Researcher: The target is a ChrR-like cupin domain-containing protein from Acidobacteriota: MFDFSTIEWRETRHNGVFLNILRRDEKTCGATVFIRMQPGCGYPAHLHVGVEEVLILQGGYRDSNGEHRAGDYIINEAGSAHNPIALEGEDCIMFAIAHEGIERIEAKIINQNPE

The starting nanobody, numbered sequentially, is: EVQLVESGGGLVQPGGSLRLSCAASGFTISDYPVSWVRQAPGKGLEWIGRIETDGSTKYNPSLKSLVTISRDNSKNTLYLQMNSLRAEDTATYYCARLDEDEDSKTGLYTYALKYWGQGTTVTVSS

The predicted pose of the binder on its target:
Amino acid sequence: MFDFSTIEWRETRHNGVFLNILRRDEKTCGATVFIRMQPGCGYPAHLHVGVEEVLILQGGYRDSNGEHRAGDYIINEAGSAHNPIALEGEDCIMFAIAHEGIERIEAKIINQNPE
Amino acid sequence: EVQLVESGGGLVQPGGSLRLSCAASGFTISDYPVSWVRQAPGKGLEWIGRIETDGSTKYNPSLKSLVTISRDNSKNTLYLQMNSLRAEDTATYYCARLDEDEDSKTGLYTYALKYWGQGTTVTVSS
């Protein structure tokens, strides 16, 4: 029913992850986006500064809360973190509103002498 | 060399208070936004809040009434004051320096949590 071929996908620097930004709010860092993730690929681990709303339109993804598939409406609470990985099969396509943006989690650099 | 060292964790009774410290070296604490983040046993990371370079703060709404982030620039140190502690606040607490992300203008991120301390453990138990 939905024709995703009309979306002008921008390749992100993350393998297999594509983005189309519909709206960006510079003041809040909020954004409304389409995201496409190829099977086995995913958006890197990140923290949700504000609430994030997600409607999955095709395929699905897995994270620490389980598997989520087309037709699912998901709320990622402010302050939560996850690392979604697209399920096998079709590309995972979702519509998302990140109300106050997200912060990327980079590998930790741990002080080996914590005293 | 950039380092962050958390301290002040320990055992505390429910309803108690605790102040955690995050000592910075290799950079000036007021030049970067810095976040507090925690991880309860067996759980994912949870954002607590952030202090900006100008000293303003932003908090996770679910924790806002329990926590206060402050900074002492003369000691190059960040603090997390926690009050009315509950068993669910048992976690390892980290501070992390935020650097501007490479995609800050064209992607979804403004910041990346790039440099982390080793964490300090808080246990809330009777």

All structures and binding effects here are inferred by computation, not measured.

How does the first trial fare, with nanobody mutations p.Thr106Pro and p.Leu108Phe in CDR3?

Modeller: It scores far above the start and becomes the template. Pro106 rests against target Arg10, replacing a backbone hydrogen bond. Phe108 meets target Ile21, Ala31 and Val33, a hydrophobic patch that plausibly suits its ring. Binder Ser35 and Trp47 also gain hydrogen bonds to target Glu103.

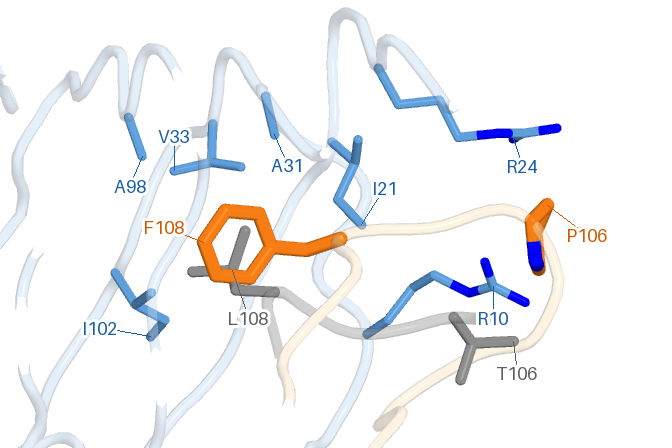
p.Leu108Phe and p.Thr106Pro (old side chains gray, new orange), with target Arg10, Ile21 and Val33 in blue. Here and below, any dashes link polar atoms that lie close in one sampled model; some don't hold up in repeat predictions, and the text doesn't count them.

Researcher: What about p.Asp103Asn, p.Pro106Gln and p.Lys114Tyr in CDR3?

Modeller: They are predicted to diminish binding sharply. Tyr114 hydrogen-bonds to target Arg104, but Gln106 only grazes target Arg10, and binder Phe108 leaves target Ile21.

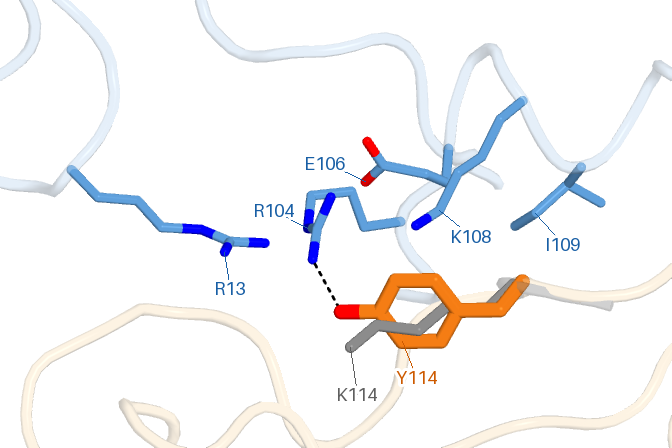
p.Lys114Tyr with target Arg104, Glu106 and Ile109.

Researcher: And p.Leu98Lys, p.Ala112Arg and p.Lys114Phe, in the same loop?

Modeller: That scores far below the template. Leu98 originally lies against target Glu103, but the variant cannot be placed reliably, so its contacts offer no explanation.

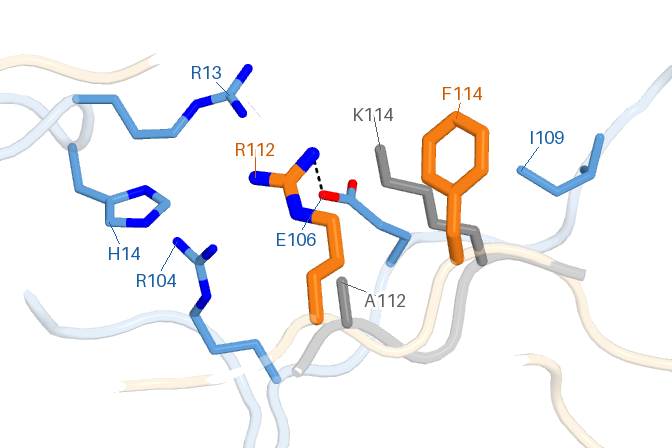
p.Lys114Phe and p.Ala112Arg with target Arg104, Glu106 and Ile109.

Researcher: What of p.Ser35Arg in CDR1, p.Lys58Asn in CDR2 and p.Gly107Val in CDR3?

Modeller: The set is predicted to be deleterious. Arg35 turns a hydrogen bond to target Glu103 into a salt bridge, but neutral Asn58 forfeits the bridge to target Glu100. The binder shifts, and its Trp47 loses target Glu103.

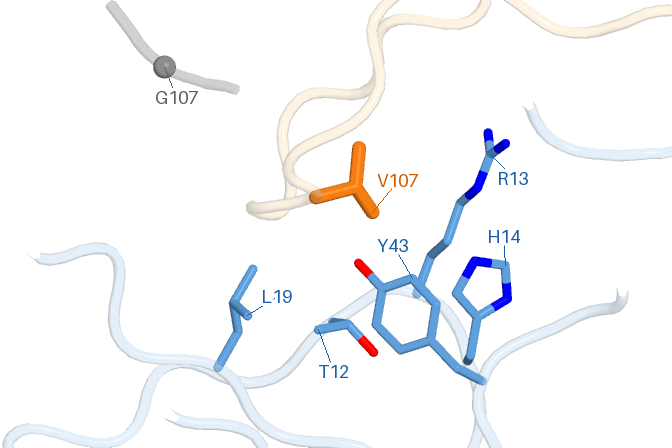
p.Gly107Val with target Thr12, Arg13 and Tyr43, the old binder overlaid on the new pose.

Researcher: How do p.Phe108Arg, p.Ala112Val and p.Leu113Arg in CDR3 compare?

Modeller: They score far below the template. Arg108 abandons the hydrophobic patch for target Cys29. Arg113 pairs with target Glu103, but the pose moves and leucine's backbone hydrogen bonds to target Arg104 and Glu106 disappear, perhaps outweighing the new charge pair.

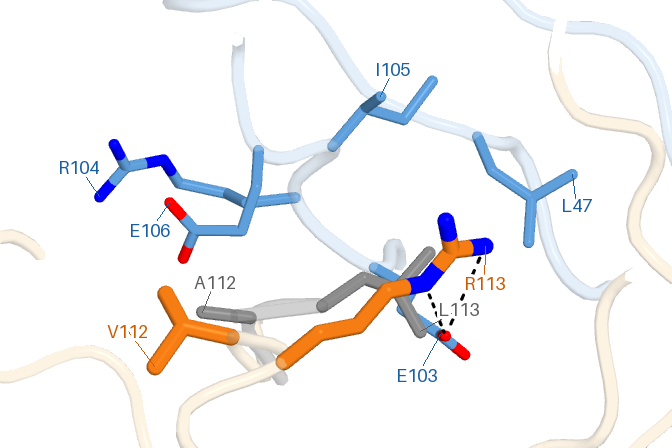
p.Leu113Arg and p.Ala112Val with target Glu103, Arg104 and Glu106.

Researcher: And the CDR3 pair p.Pro106Ser and p.Thr110Val?

Modeller: It is predicted to diminish binding. Ser106 only brushes target Arg10, while Val110, lacking threonine's hydroxyl, trades target Ile102 for Cys29. Binder Trp47 loses its hydrogen bond to target Glu103.

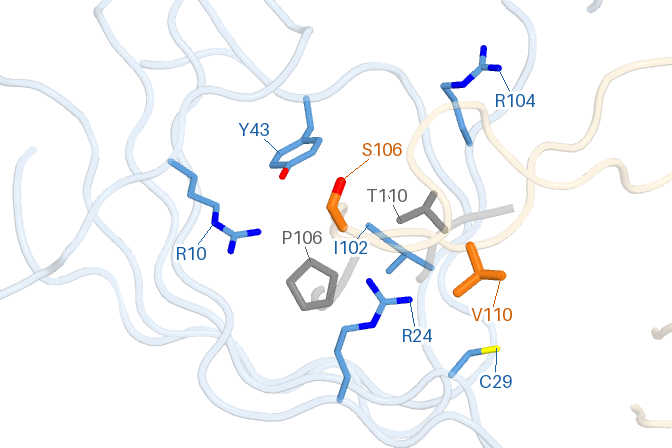
p.Thr110Val and p.Pro106Ser with target Arg10, Cys29 and Ile102.

Researcher: What happens with p.Asp103Asn, p.Pro106Arg and p.Gly107Arg?

Modeller: This trial scores below the template. Proline's contact with target Arg10 goes, and none of the new residues holds on firmly. Extra positive charge here may sit poorly near target Arg10 and Arg24.

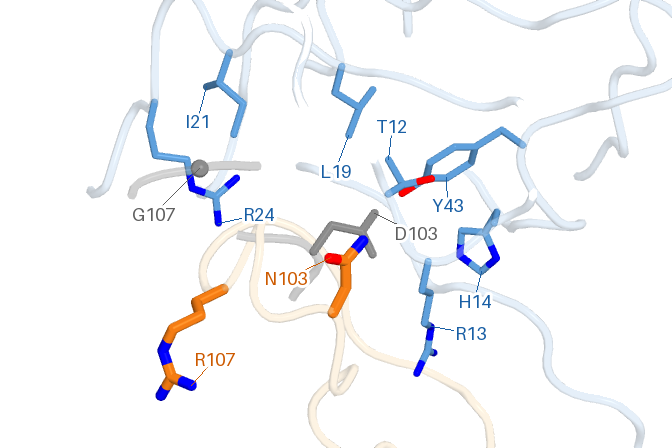
p.Asp103Asn and p.Gly107Arg with target Arg13, Ile21 and Arg24.

Researcher: And p.Ser35His, p.Asp103Met and p.Pro106Trp?

Modeller: They are predicted to be strongly deleterious. His35 keeps the hydrogen bond to target Glu103 and Met103 leans on target Arg13, but Trp106 hardly engages. The binder shifts, possibly to accommodate the bulk, and its framework Val37 loses target Leu47.

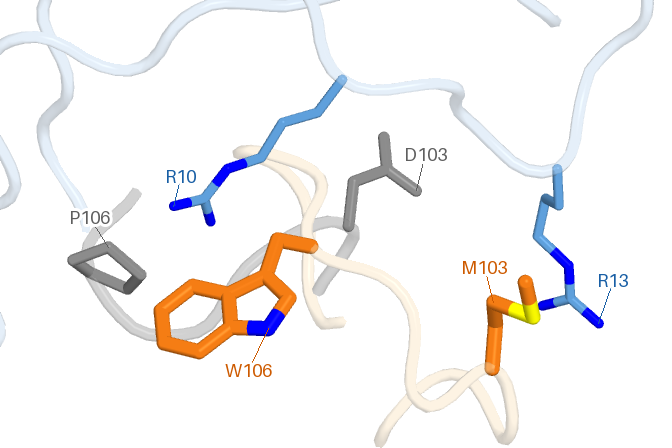
p.Asp103Met and p.Pro106Trp with target Arg10 and Arg13, the old binder overlaid on the new pose.

Researcher: What about p.Glu52Asp in CDR2, with p.Lys105Arg and p.Pro106Ser in CDR3?

Modeller: These are predicted to boost binding and join the template. Lys105 has no stable partner, whereas Arg105 lies along target Glu11, Thr12 and Arg13, salt-bridging the glutamate. Ser106 bonds backbone to backbone with target Glu11; it doesn't when paired with p.Thr110Val, so context seems to matter. Binder position 52 stays unengaged.

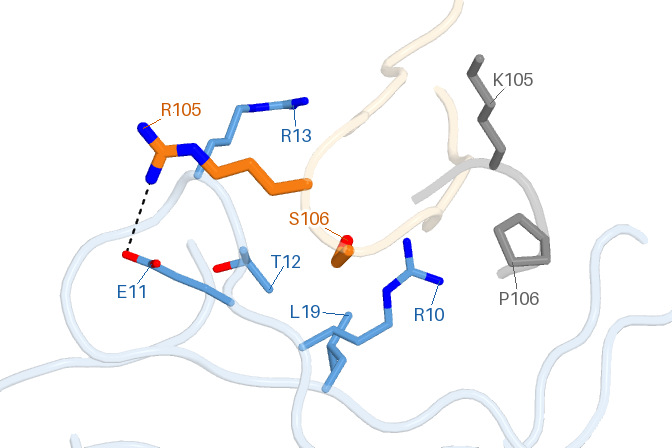
p.Lys105Arg and p.Pro106Ser with target Glu11, Thr12 and Arg13, the old binder overlaid on the new pose.

Researcher: How about p.Asp101Glu, p.Arg105Tyr and p.Gly107Arg in CDR3?

Modeller: The combination is predicted to be neutral, so the template stays. Glu101 keeps the salt bridge to target Arg104 but drops target Arg13, which binder Glu102 picks up. Tyr105 exchanges target Glu11 for Arg10, Leu19 and Ile21, and Arg107 loses a backbone hydrogen bond to target Arg24. Gains and losses apparently cancel.

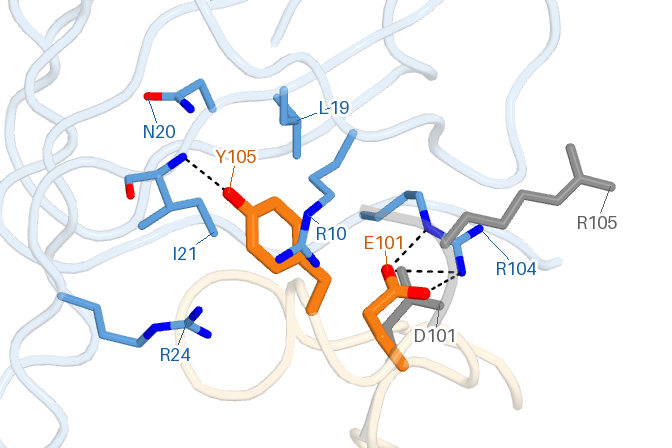
p.Arg105Tyr and p.Asp101Glu with target Arg10, Ile21 and Arg104, the old binder overlaid on the new pose.

Researcher: And p.Tyr109Asn with p.Leu113Phe, also in CDR3?

Modeller: They score below the template. Asn109 gains hydrogen bonds to target Tyr43, and Phe113 reaches target Leu47 while keeping its backbone bonds. However, the binder moves, and its Ser35 and Trp47 lose their hydrogen bonds to target Glu103, perhaps crowded by the larger ring.

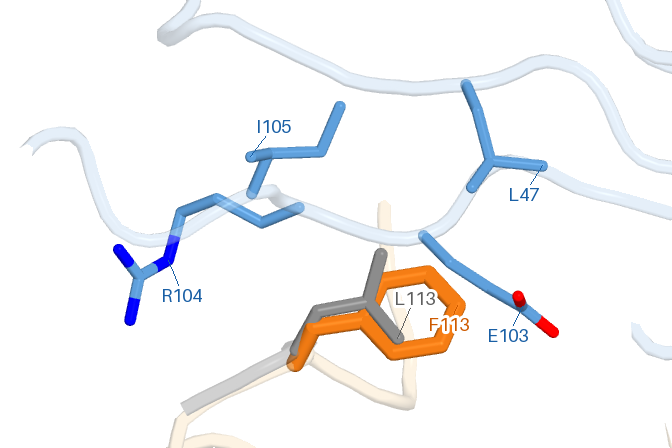
p.Leu113Phe with target Leu47, Glu103 and Arg104.

Researcher: What do p.Asp103Gln, p.Arg105Asp and p.Tyr111Leu do in that loop?

Modeller: They are predicted to diminish binding. Reversing the charge at binder position 105 removes the salt bridge to target Glu11, and Gln103 loses a hydrogen bond to target Arg13's backbone. Leu111 retains the backbone pairing with target Arg104.

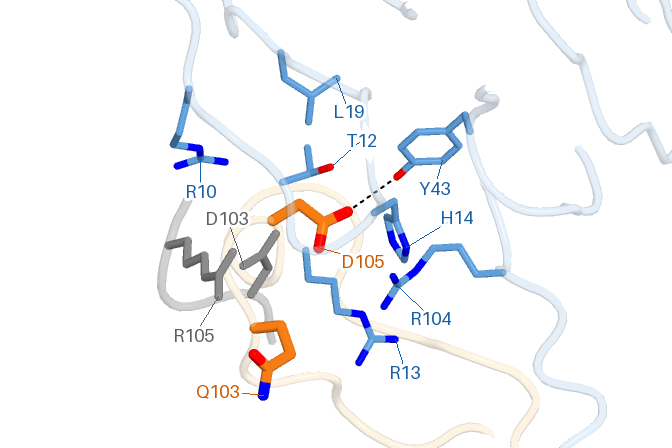
p.Arg105Asp and p.Asp103Gln with target Arg10, Thr12 and Arg13, the old binder overlaid on the new pose.

Researcher: And p.Arg50Lys in CDR2, with p.Lys114Glu and p.Tyr115Arg in CDR3?

Modeller: That scores far below the template. Lys50 still pairs with target Glu103, but binder Ser35 and Trp47 lose their hydrogen bonds to it. Both CDR3 positions give up target Ile109, and Glu114 puts a possibly repulsive charge beside target Glu106.

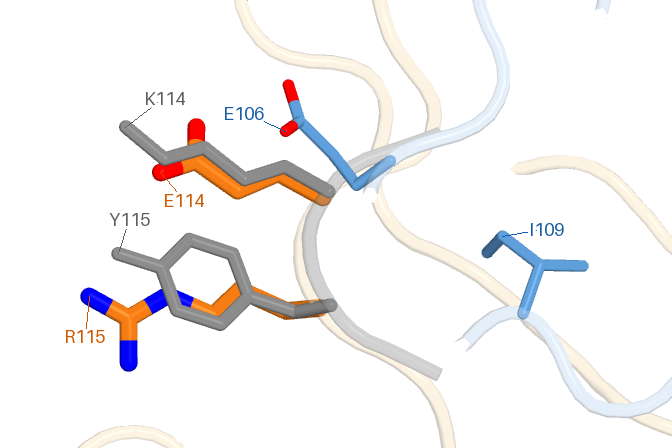
p.Lys114Glu and p.Tyr115Arg with target Glu106 and Ile109.

Researcher: What about p.Arg50Phe with p.Leu98Val?

Modeller: The pair is predicted to be strongly deleterious. Both original residues contact target Glu103, and phenylalanine cannot replace arginine's salt bridge. Without a dependable pose, that explanation is tentative.

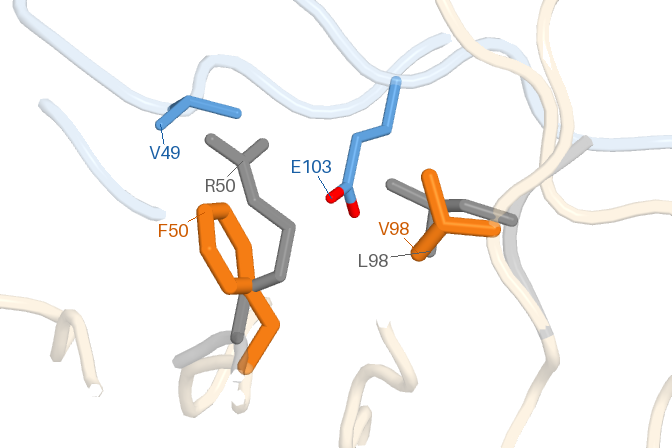
p.Arg50Phe and p.Leu98Val with target Val49 and Glu103.

Researcher: How do p.Glu102Tyr, p.Phe108Glu and p.Ala112Val in CDR3 fare?

Modeller: They are predicted to be beneficial, giving a new template. Where Phe108 rests on target Leu19 and Ile21, Glu108 hydrogen-bonds to target His14 and Tyr43 and salt-bridges target Arg104, polar partners that plausibly suit a carboxylate. Val112 adds contact with target Glu106, while Tyr102 loses a backbone hydrogen bond to target Arg13. No single mutation can be credited.

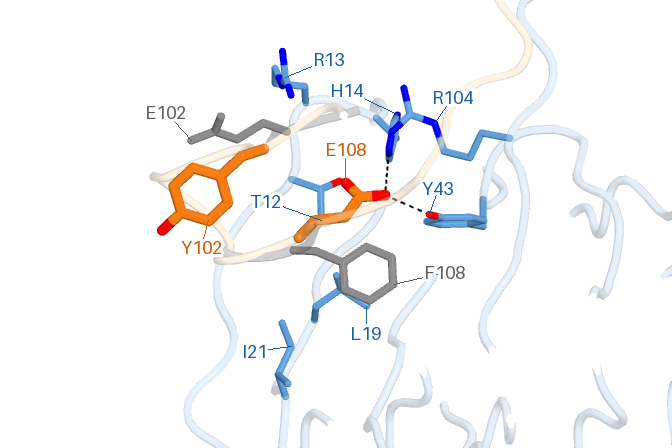
p.Phe108Glu and p.Glu102Tyr with target Arg13, His14, Tyr43 and Arg104.

Researcher: And p.Arg50Asn, p.Tyr102Trp and p.Lys114Tyr?

Modeller: They score far below the template. Asn50 lacks the charge to pair with target Glu103, a possible cause, though no trustworthy pose emerges.

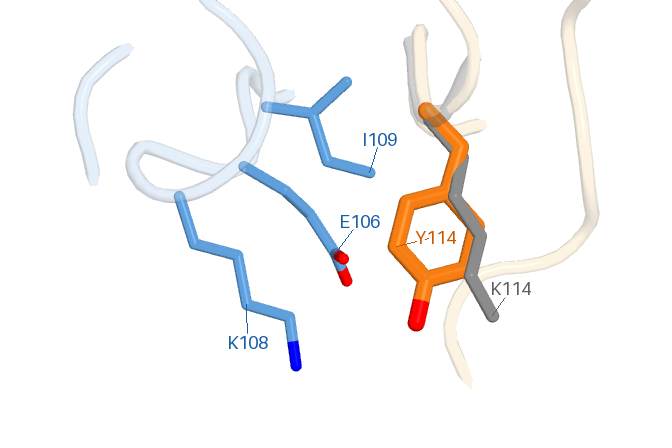
p.Lys114Tyr with target Glu106, Lys108 and Ile109, the variant overlaid on the earlier pose.

Researcher: What of p.Arg50Lys, p.Ser106His and p.Tyr111Phe?

Modeller: They are predicted to diminish binding greatly. Lys50 keeps the salt bridge, Phe111 keeps the backbone pairing, and His106 spreads along target Arg10 to Arg13. Binder Gly107 and Glu108 lose hydrogen bonds to target Arg24 and His14 respectively, which only partly explains so large a drop.

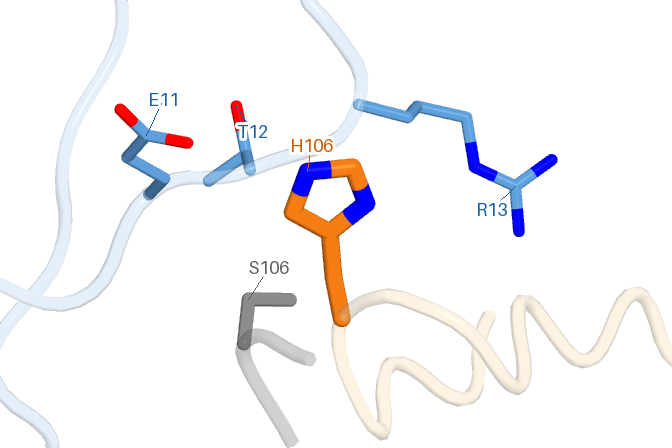
p.Ser106His with target Glu11, Thr12 and Arg13, the old binder overlaid on the new pose.

Researcher: Which design is best overall?

Modeller: The one carrying p.Glu52Asp, p.Glu102Tyr, p.Lys105Arg, p.Thr106Ser, p.Leu108Glu and p.Ala112Val. It scores far above the start, with a confidently predicted interface: EVQLVESGGGLVQPGGSLRLSCAASGFTISDYPVSWVRQAPGKGLEWIGRIDTDGSTKYNPSLKSLVTISRDNSKNTLYLQMNSLRAEDTATYYCARLDEDYDSRSGEYTYVLKYWGQGTTVTVSS

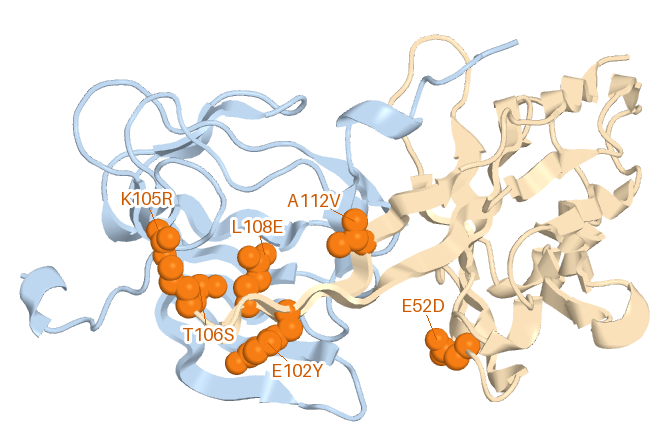
The final complex, target pale blue and binder pale orange, with side chains changed from the start as orange spheres.

Researcher: What does this target want from a binder?

Modeller: The predictions favor surrounding target Glu103 with binder Arg50's positive charge, hydrogen bonds from Ser35 and Trp47, and packing from Leu98 and Leu113. Hydrophobic framework residues Val37, Leu45 and Trp47 cover target Leu47 and Ile105, while binder Lys58 pairs with target Glu100.

In CDR3, they favor acids at 101, 103 and 108 facing target Arg13 and Arg104, arginine at 105 facing target Glu11, and backbone pairing of 111 and 113 with target Arg104.

They disfavor replacing binder Arg50, even with lysine, or Leu98, Asp103 or Lys114, and enlarging Ser35 or Leu113, although each of these mutations comes only in combination. A new salt bridge appears to be a poor trade when the existing hydrogen bonds and framework packing are lost with it.